Target, the AB hydrolase-1 domain of norfluorocurarine synthase 2 from Strychnos sp.: HFVLVHGAGHGAWCWYKLKLLLESSGHKVTAIDLATSGANPKRLDEVDTLKDYCSPLLELMAAIPQDDKVILVGHSYGGFCIALAMDLYPKKISIGVFVASVMPDSTHPPN

Starting antibody Fv: VH: QVQLVQSGAEVKKPGASVKVSCKGSGYFSEEYFYHWVRQAPGQRLEWIGEILLLFNIIKYNQKFKGRVTLTVDISASTAYMELSSLRSEDTAVYYCARDPVFEEEDDFGIIWGQGTLVTVSS VL: DVVMTQSPLSLPVTPGEPASISCRSSQSSVGDDGYSVLNWYLQKPGQSPQLLIYGASNRASGVPDRFSGSGSGTDFTLKISRVEAEDVGVYYCMQESRDNDTFGQGTKVEIK

Modelled complex:
Amino acid sequence: HFVLVHGAGHGAWCWYKLKLLLESSGHKVTAIDLATSGANPKRLDEVDTLKDYCSPLLELMAAIPQDDKVILVGHSYGGFCIALAMDLYPKKISIGVFVASVMPDSTHPPN
Amino acid sequence: QVQLVQSGAEVKKPGASVKVSCKGSGYFSEEYFYHWVRQAPGQRLEWIGEILLLFNIIKYNQKFKGRVTLTVDISASTAYMELSSLRSEDTAVYYCARDPVFEEEDDFGIIWGQGTLVTVSS
Amino acid sequence: DVVMTQSPLSLPVTPGEPASISCRSSQSSVGDDGYSVLNWYLQKPGQSPQLLIYGASNRASGVPDRFSGSGSGTDFTLKISRVEAEDVGVYYCMQESRDNDTFGQGTKVEIK
């Protein structure tokens, strides 16, 4: 099961080619609209923390059965949400893939 | 300017193989789709397959499965398509394309090679 | 297998006038998330294909705004609001699917 997470200002539509290719190989794929992006109804002025921005992903992760694992794919600022979900739900995530995304480093973590 | 330059035209006999190269002047990475399409004389475009190294996935048109092999050498900025057991109906212009995984405003979008004529004749 | 049917197959046009090309798919092109996977390409004489429209209605980078795409499900349309001499060539619709990507027959647009 792949979960595709994109950055601010983008919606789930930017994953359509990747989603099709992964599904053609027999994978289950879920593409997520983060808060204030794509079809997500939350307004930008309602997103005051990283947790609020990433809430669609975190809600999905909370609903996943504890015996299941997913592969998270994050693009751009979606990488922050991937990193947060890996901290909160490490046993439900088999791997996190960062695509053209900001990675926290050991000395200058993203805010 | 990012460009894809394909190898030159080839003349092959039935039963042989051909390997067409597609070299980019710009960056190749695991984060691009690499597509192959052909067009026989007077015919429509026909999709052959695509490869994405990010997840090591290759998707082939069933018509060609078993005869076509797609590879990408990132360090050489070159994609390859090899078609074996050639038949006269494989005579076509073969095109490669590099396609970003993400449709972003700042990307160059999909770019195409100039095409490679492969002629299969006895 | 997906069958893509274009209409018309030949479209003689007068420069400055509108043009419209239809594409019908034997299977729906809308994905699980509601995004269309139907694309439009132009192949100008002697050239490689070029992407015009992706996802039914989104213009590719560098494509003039006289080109527009519409439709959903199985029926799609490409419109050119004012045809220019440089727009001649063969127009293809293409559906991306889980099994194969499939091109239509092509619509040859040429100056009358």

Numbering is sequential along each chain. Binder residues carry a VH or VL label, and unlabelled residues are the target's. The site centres on a helical stretch from Trp13 to Ser25, beside strand residues including His75, Val97 and Val99, and His10 in a loop. At the start, VH Phe55 lies against a hydrophobic patch formed by Phe2, Leu18, Leu22, Val73 and Val97. VH Asp99 pairs with Lys17, and VL Arg98 with Glu23.

Nothing here is measured: structures are predicted, and each effect is judged from the computed interface.

With VH L54I, F55L and F102L plus VL R98K, the modelled complex seems about as tightly bound as the start. VH Ile54 settles against Val97 and Val99, but VH Leu55 no longer reaches Phe2 or Val73. VH Leu102 trades Val99 for Cys14, and VL Lys98 leaves the Glu23 salt bridge for Ser24. Gains and losses may cancel. The starting design remains the baseline.

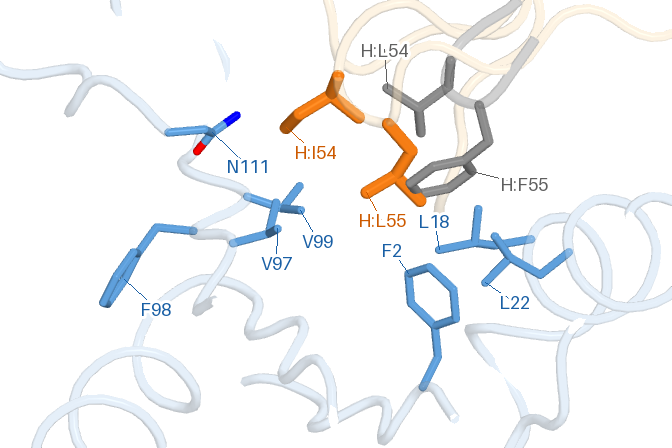
VH F55L and L54I near target Leu18, Leu22, Val97 and Val99, with old side chains gray, new ones orange and target residues blue. Here and below, any dashes link polar atoms that lie close in one sampled model; a bond that most other predictions lack is treated as absent in the text.

In prediction, the VL D32Y and D33V mutant looks like a worse binder than the baseline. VL Tyr32 removes a negative charge near Glu23 and hydrogen-bonds to Lys19, while VL Val33 loses a marginal contact with that lysine. The pose shifts, and VH contacts with Leu21, Leu22 and Val73 drop away, which may outweigh any relief from repulsion.

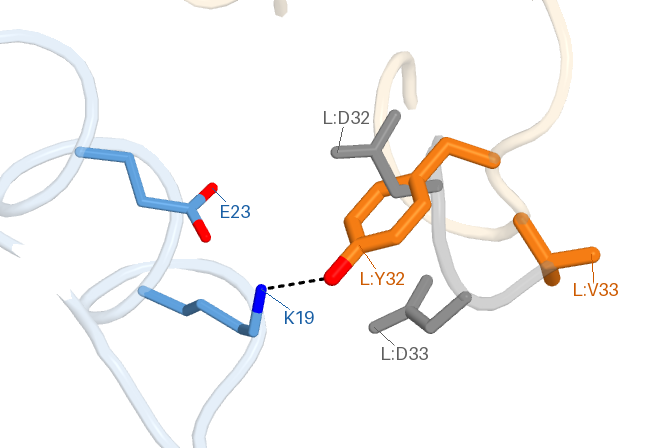
VL D32Y and D33V near target Lys19 and Glu23, with the old binder overlaid on the new pose.

The mutant with VH K59V and VL Y54V is predicted to perform on par with the baseline. The shorter VH Val59 only grazes Leu21 and Ser24, where lysine rested, while VL Val54 in the framework still meets Tyr16. Neither large side chain appears essential, but the baseline stands.

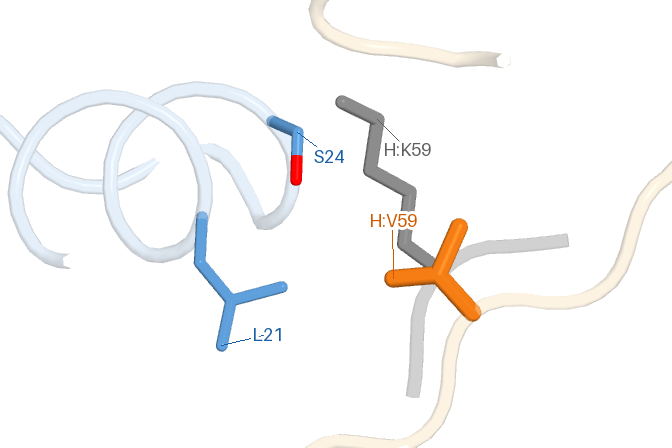
VH K59V beside target Leu21 and Ser24.

The model says VH F102V and F108Y together strengthen the interface. In CDR-H3, VH Val102 keeps Trp15 and His75 and exchanges Val99 for Cys14. Like its predecessor, VH Tyr108 makes no lasting contact. Nearby, VH Val101 gains Trp15 and the VH Pro100 backbone hydrogen-bonds to Lys17. A compact valine may let the loop sit closer, though neither substitution is tested alone. Both enter the baseline.

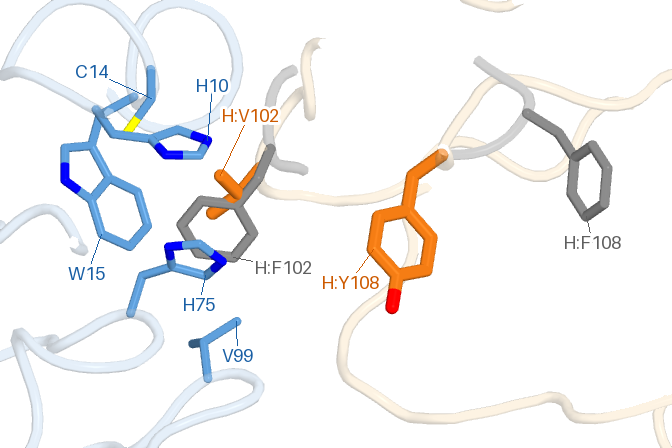
VH F102V and F108Y with target Cys14, Trp15, His75 and Val99.

For VH Y32F and V102Y with VL Y35F and R98K, predicted binding strength is probably lower than the baseline's. VH Tyr102 adds hydrogen bonds to His10 and the Gly7 backbone, and VL Phe35 adds Tyr16. VH Phe32 stays off the target, and VL Lys98 keeps Ser24. However, the VH Pro100 bond to Lys17 disappears, along with CDR-H2 contacts to Val73 and Val97. Fitting the larger ring may cost packing elsewhere.

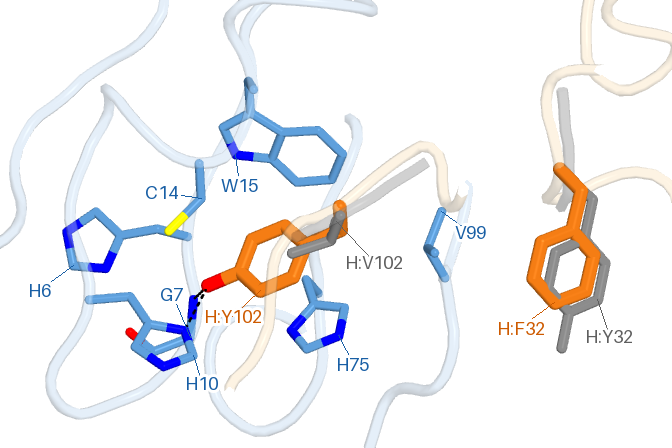
VH V102Y and Y32F with target Gly7, His10, Trp15 and His75.

Next come VH E50W and L54A with VL V37K and S97Y. Predicted affinity: far worse. In the baseline, VH Glu50 touches Leu21, VH Leu54 touches Val97, and VL Val37 meets Leu20, which VL Ser97 grazes. Added bulk and a charge beside these leucines could be disruptive, but the model cannot place this mutant reliably, so the cause stays open.

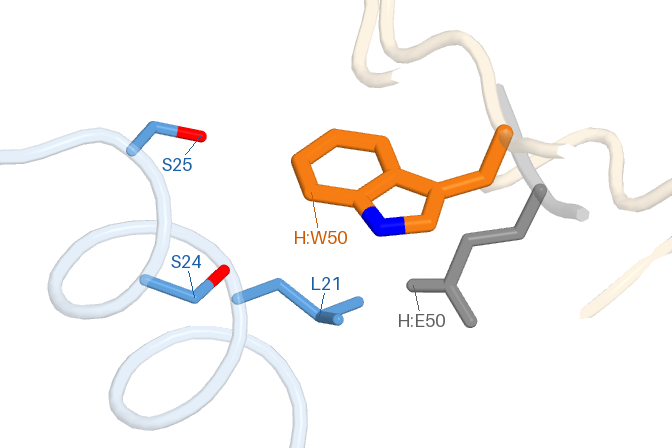
VH E50W with target Leu21, Ser24 and Ser25.

With VH K59T and VL D32Q, the modelled complex is probably more loosely bound. VH Thr59 keeps little of the lysine's contact with Leu21. VL Gln32 removes the like charge near Glu23 but only brushes it and Lys19. Other VH contacts with Leu18, Leu21 and Leu22 are lost, suggesting a weaker hold on the helix despite new contacts near the target's C-terminus.

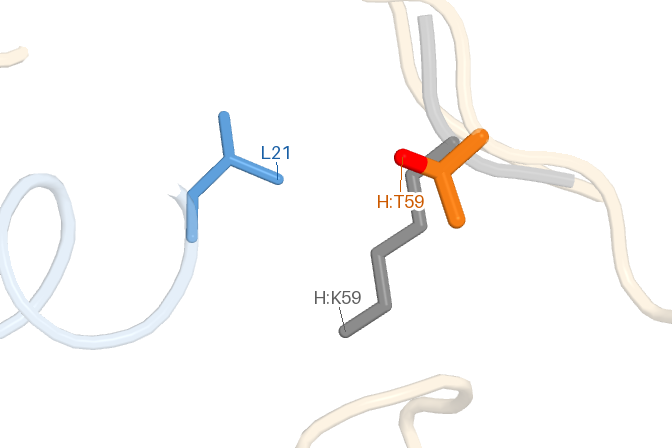
VH K59T beside target Leu21, with the old binder overlaid on the new pose.

The mutant with VH E103V, E105P and G109Y plus VL G31L looks like a slightly better binder in prediction. VH Glu103 had a salt bridge to Lys17 and a backbone hydrogen bond to His10. The valine instead lies against Trp13, Cys14, Tyr16 and Lys17, bonding backbone to backbone with Cys14. VH Pro105 firms up a faint Trp13 contact, VL Leu31 newly reaches Leu20, and VH Tyr109 stays clear of the target. Covering more nonpolar surface plausibly repays the lost charge pair. All four join the baseline.

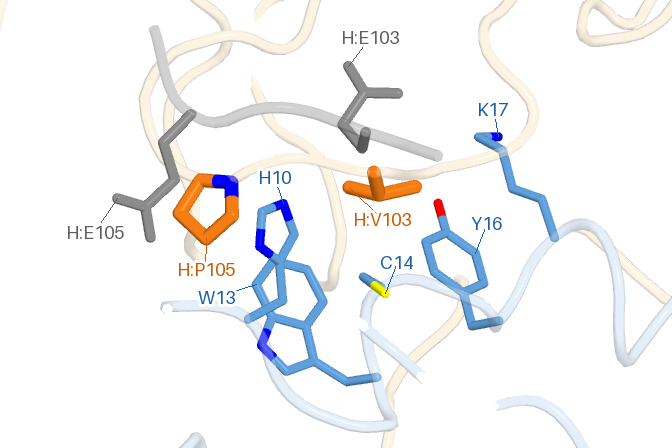
VH E103V and E105P with target His10, Trp13, Cys14, Tyr16 and Lys17.

Against the target, the VL V30L, Y35I, R98K and N100P mutant is expected to roughly match the baseline. VL Ile35 holds Trp13 as tyrosine did, and VL positions 30 and 100 remain out of contact. VL Lys98 lets go of Glu23 and Ser24, and the salt bridge that VL Asp32 makes with Lys19 in this baseline breaks. These losses appear tolerable here. The baseline is unchanged.

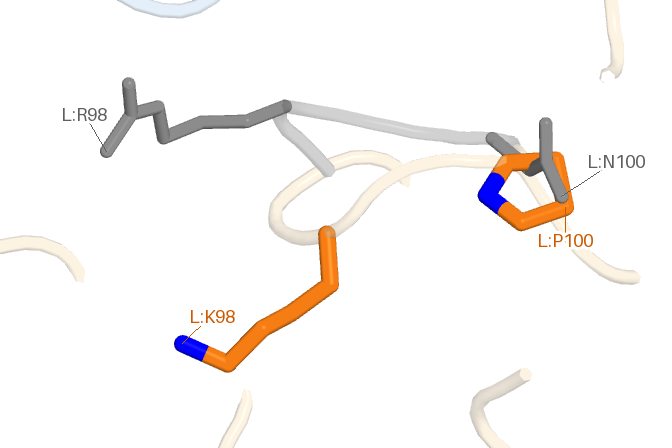
VL R98K and N100P, with the old binder overlaid on the new pose and no target residue near enough to draw.

The model says VH V102A with VL Y35M, R98K and D99L leaves the interface about as strong. VH Ala102 drops Cys14 but retains Trp15 and His75, so a small side chain seems sufficient. VL Met35 adds Ala12 and Tyr16, VL Lys98 forms a salt bridge with Glu23, and VL position 99 still makes no stable contact. Nothing is carried forward.

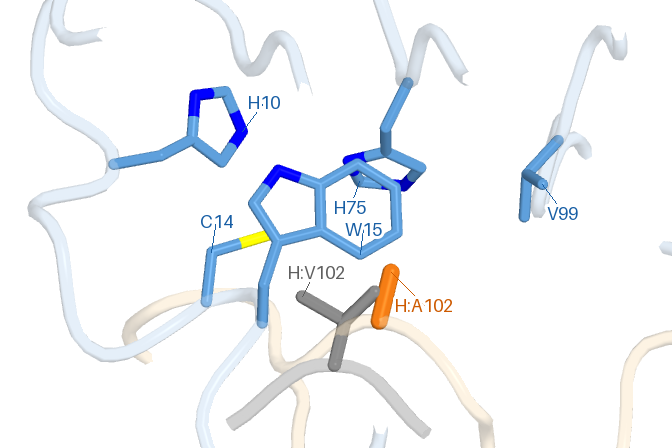
VH V102A with target Cys14, Trp15 and His75.

Computed binding strength for VH D99S and E104D with VL D32S and R98K is lower than the baseline's. VH Ser99 loses the Lys17 salt bridge, and the shorter VH Asp104 withdraws from His10. VL Ser32 keeps only a hydrogen bond to Lys19 in place of a salt bridge. VL Lys98 pairs with Glu23, but this apparently cannot offset several weakened polar contacts.

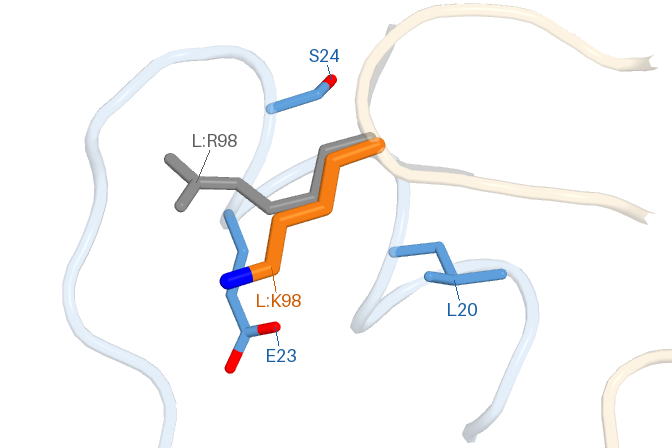
VL R98K with target Leu20, Glu23 and Ser24.

Next are VH E30Q and VL E96W. Predicted affinity: worsened. VH position 30 is off the target before and after, which makes the CDR-L3 substitution the likelier cause. VL Glu96 hydrogen-bonds to Tyr16 and pairs with Lys17, whereas tryptophan merely leans on Lys17 and Leu20. VH Val103 also loses packing against Cys14 and Tyr16, perhaps through crowding.

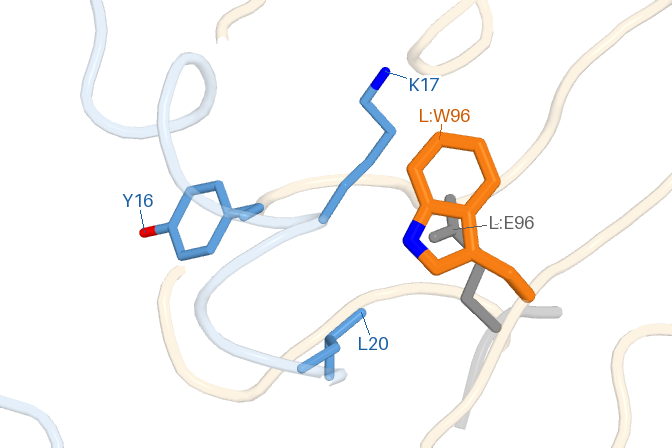
VL E96W with target Tyr16, Lys17 and Leu20.

With VH I57W and VL N39M, the predicted complex seems more loosely bound. VH Trp57 extends beyond Leu21 to Leu22, Ser25 and His27, while VL position 39 remains marginal. But VH Phe55 loses Val73 and Val97, and VH Lys59 loses Leu21. The bulky ring may gain its contacts by drawing CDR-H2 away from the hydrophobic patch.

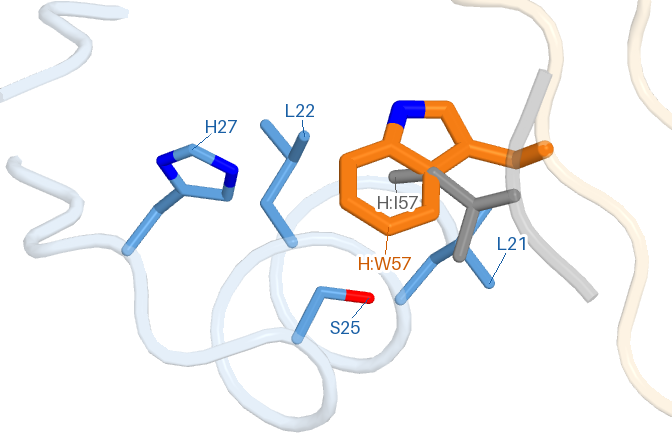
VH I57W with target Leu21, Leu22, Ser25 and His27.

As modelled, the mutant with VH E30D and D99G plus VL Y35F and R98K looks neither better nor worse than the baseline. VH Gly99 gives up the Lys17 salt bridge, while VL Phe35 adds Tyr16. VL Lys98 keeps Glu23 and Ser24, and VH Asp30 remains off the target. That bridge thus seems dispensable here, though new contacts from VH Gln1 to Pro110 and Asn111 may compensate. The baseline holds.

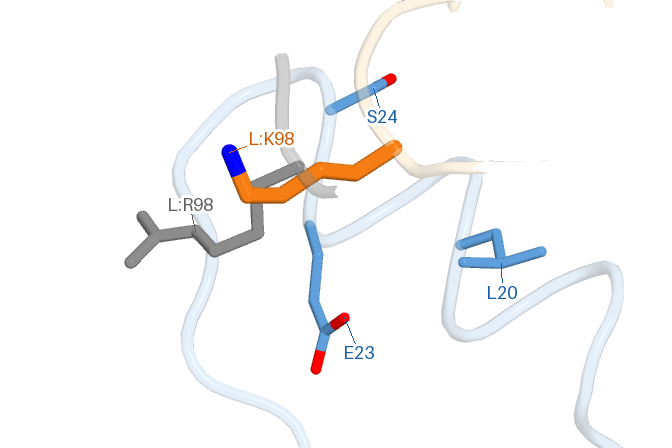
VL R98K beside target Leu20, Glu23 and Ser24.

The mutant with VH E30D and Y32F plus VL Y35I and V37A is predicted to perform better than the baseline. Neither VH position has a lasting target contact. VL Ile35 keeps Trp13 and adds Tyr16, while VL Ala37 retreats from Tyr16 and Leu20. VH Glu104 gains a hydrogen bond to His10, and VL Glu96 loses its bond to Tyr16. Smaller CDR-L1 side chains may ease the fit, but the contacts do not settle this, and both VL Y35I and VH E30D also occur in neutral mutants. All four are kept.

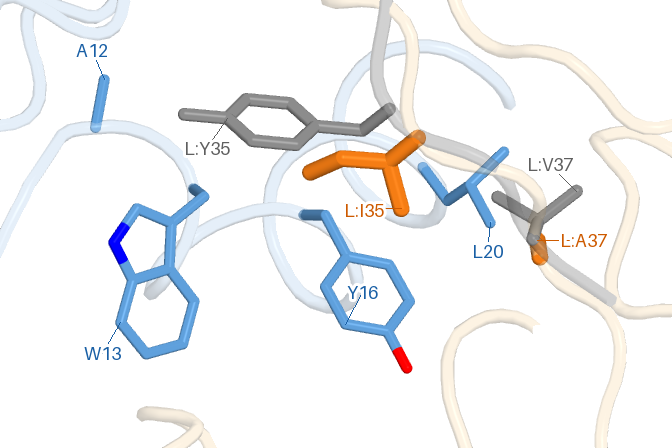
VL Y35I and V37A with target Ala12, Trp13, Tyr16 and Leu20.

The best design overall: VH: QVQLVQSGAEVKKPGASVKVSCKGSGYFSDEFFYHWVRQAPGQRLEWIGEILLLFNIIKYNQKFKGRVTLTVDISASTAYMELSSLRSEDTAVYYCARDPVVVEPDDYYIIWGQGTLVTVSS VL: DVVMTQSPLSLPVTPGEPASISCRSSQSSVLDDGISALNWYLQKPGQSPQLLIYGASNRASGVPDRFSGSGSGTDFTLKISRVEAEDVGVYYCMQESRDNDTFGQGTKVEIK

It carries VH E30D, Y32F, F102V, E103V, E105P, F108Y and G109Y, with VL G31L, Y35I and V37A. It is predicted to bind far better than the start, with moderate confidence in the modelled interface.

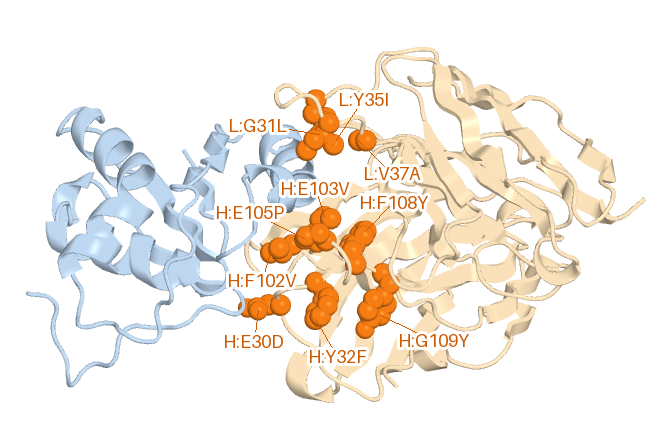
The final complex, with the target pale blue, the binder pale orange and side chains that differ from the start as orange spheres.

For this target, the predictions favor close hydrophobic packing along the helix and adjacent strands. The aromatic VH Phe55 covers the patch around Leu18, Leu22 and Val97, while VH Phe33, Leu52 and Ile57 surround Leu21. From Trp13 to Leu20, they favor modestly sized nonpolar side chains: valines at VH 101 to 103, VH Pro105, VL Leu31 and VL Ile35. Since substitutions arrive in groups, these individual preferences are inferences.

Around that core, the predictions favor acidic partners for the lysines and histidines: VL Glu96 for Lys17, backed by the more replaceable VH Asp99, VL Asp32 for Lys19, and VH Glu104 for His10 and His75. Either arginine or lysine appears acceptable at VL 98. They disfavor mutants that replace VL Asp32, despite its closeness to Glu23, or that weaken several polar contacts together. They also disfavor those with tryptophan at VH 50, VH 57 or VL 96, and probably tyrosine at VH 102, even where the larger ring touches more of the target.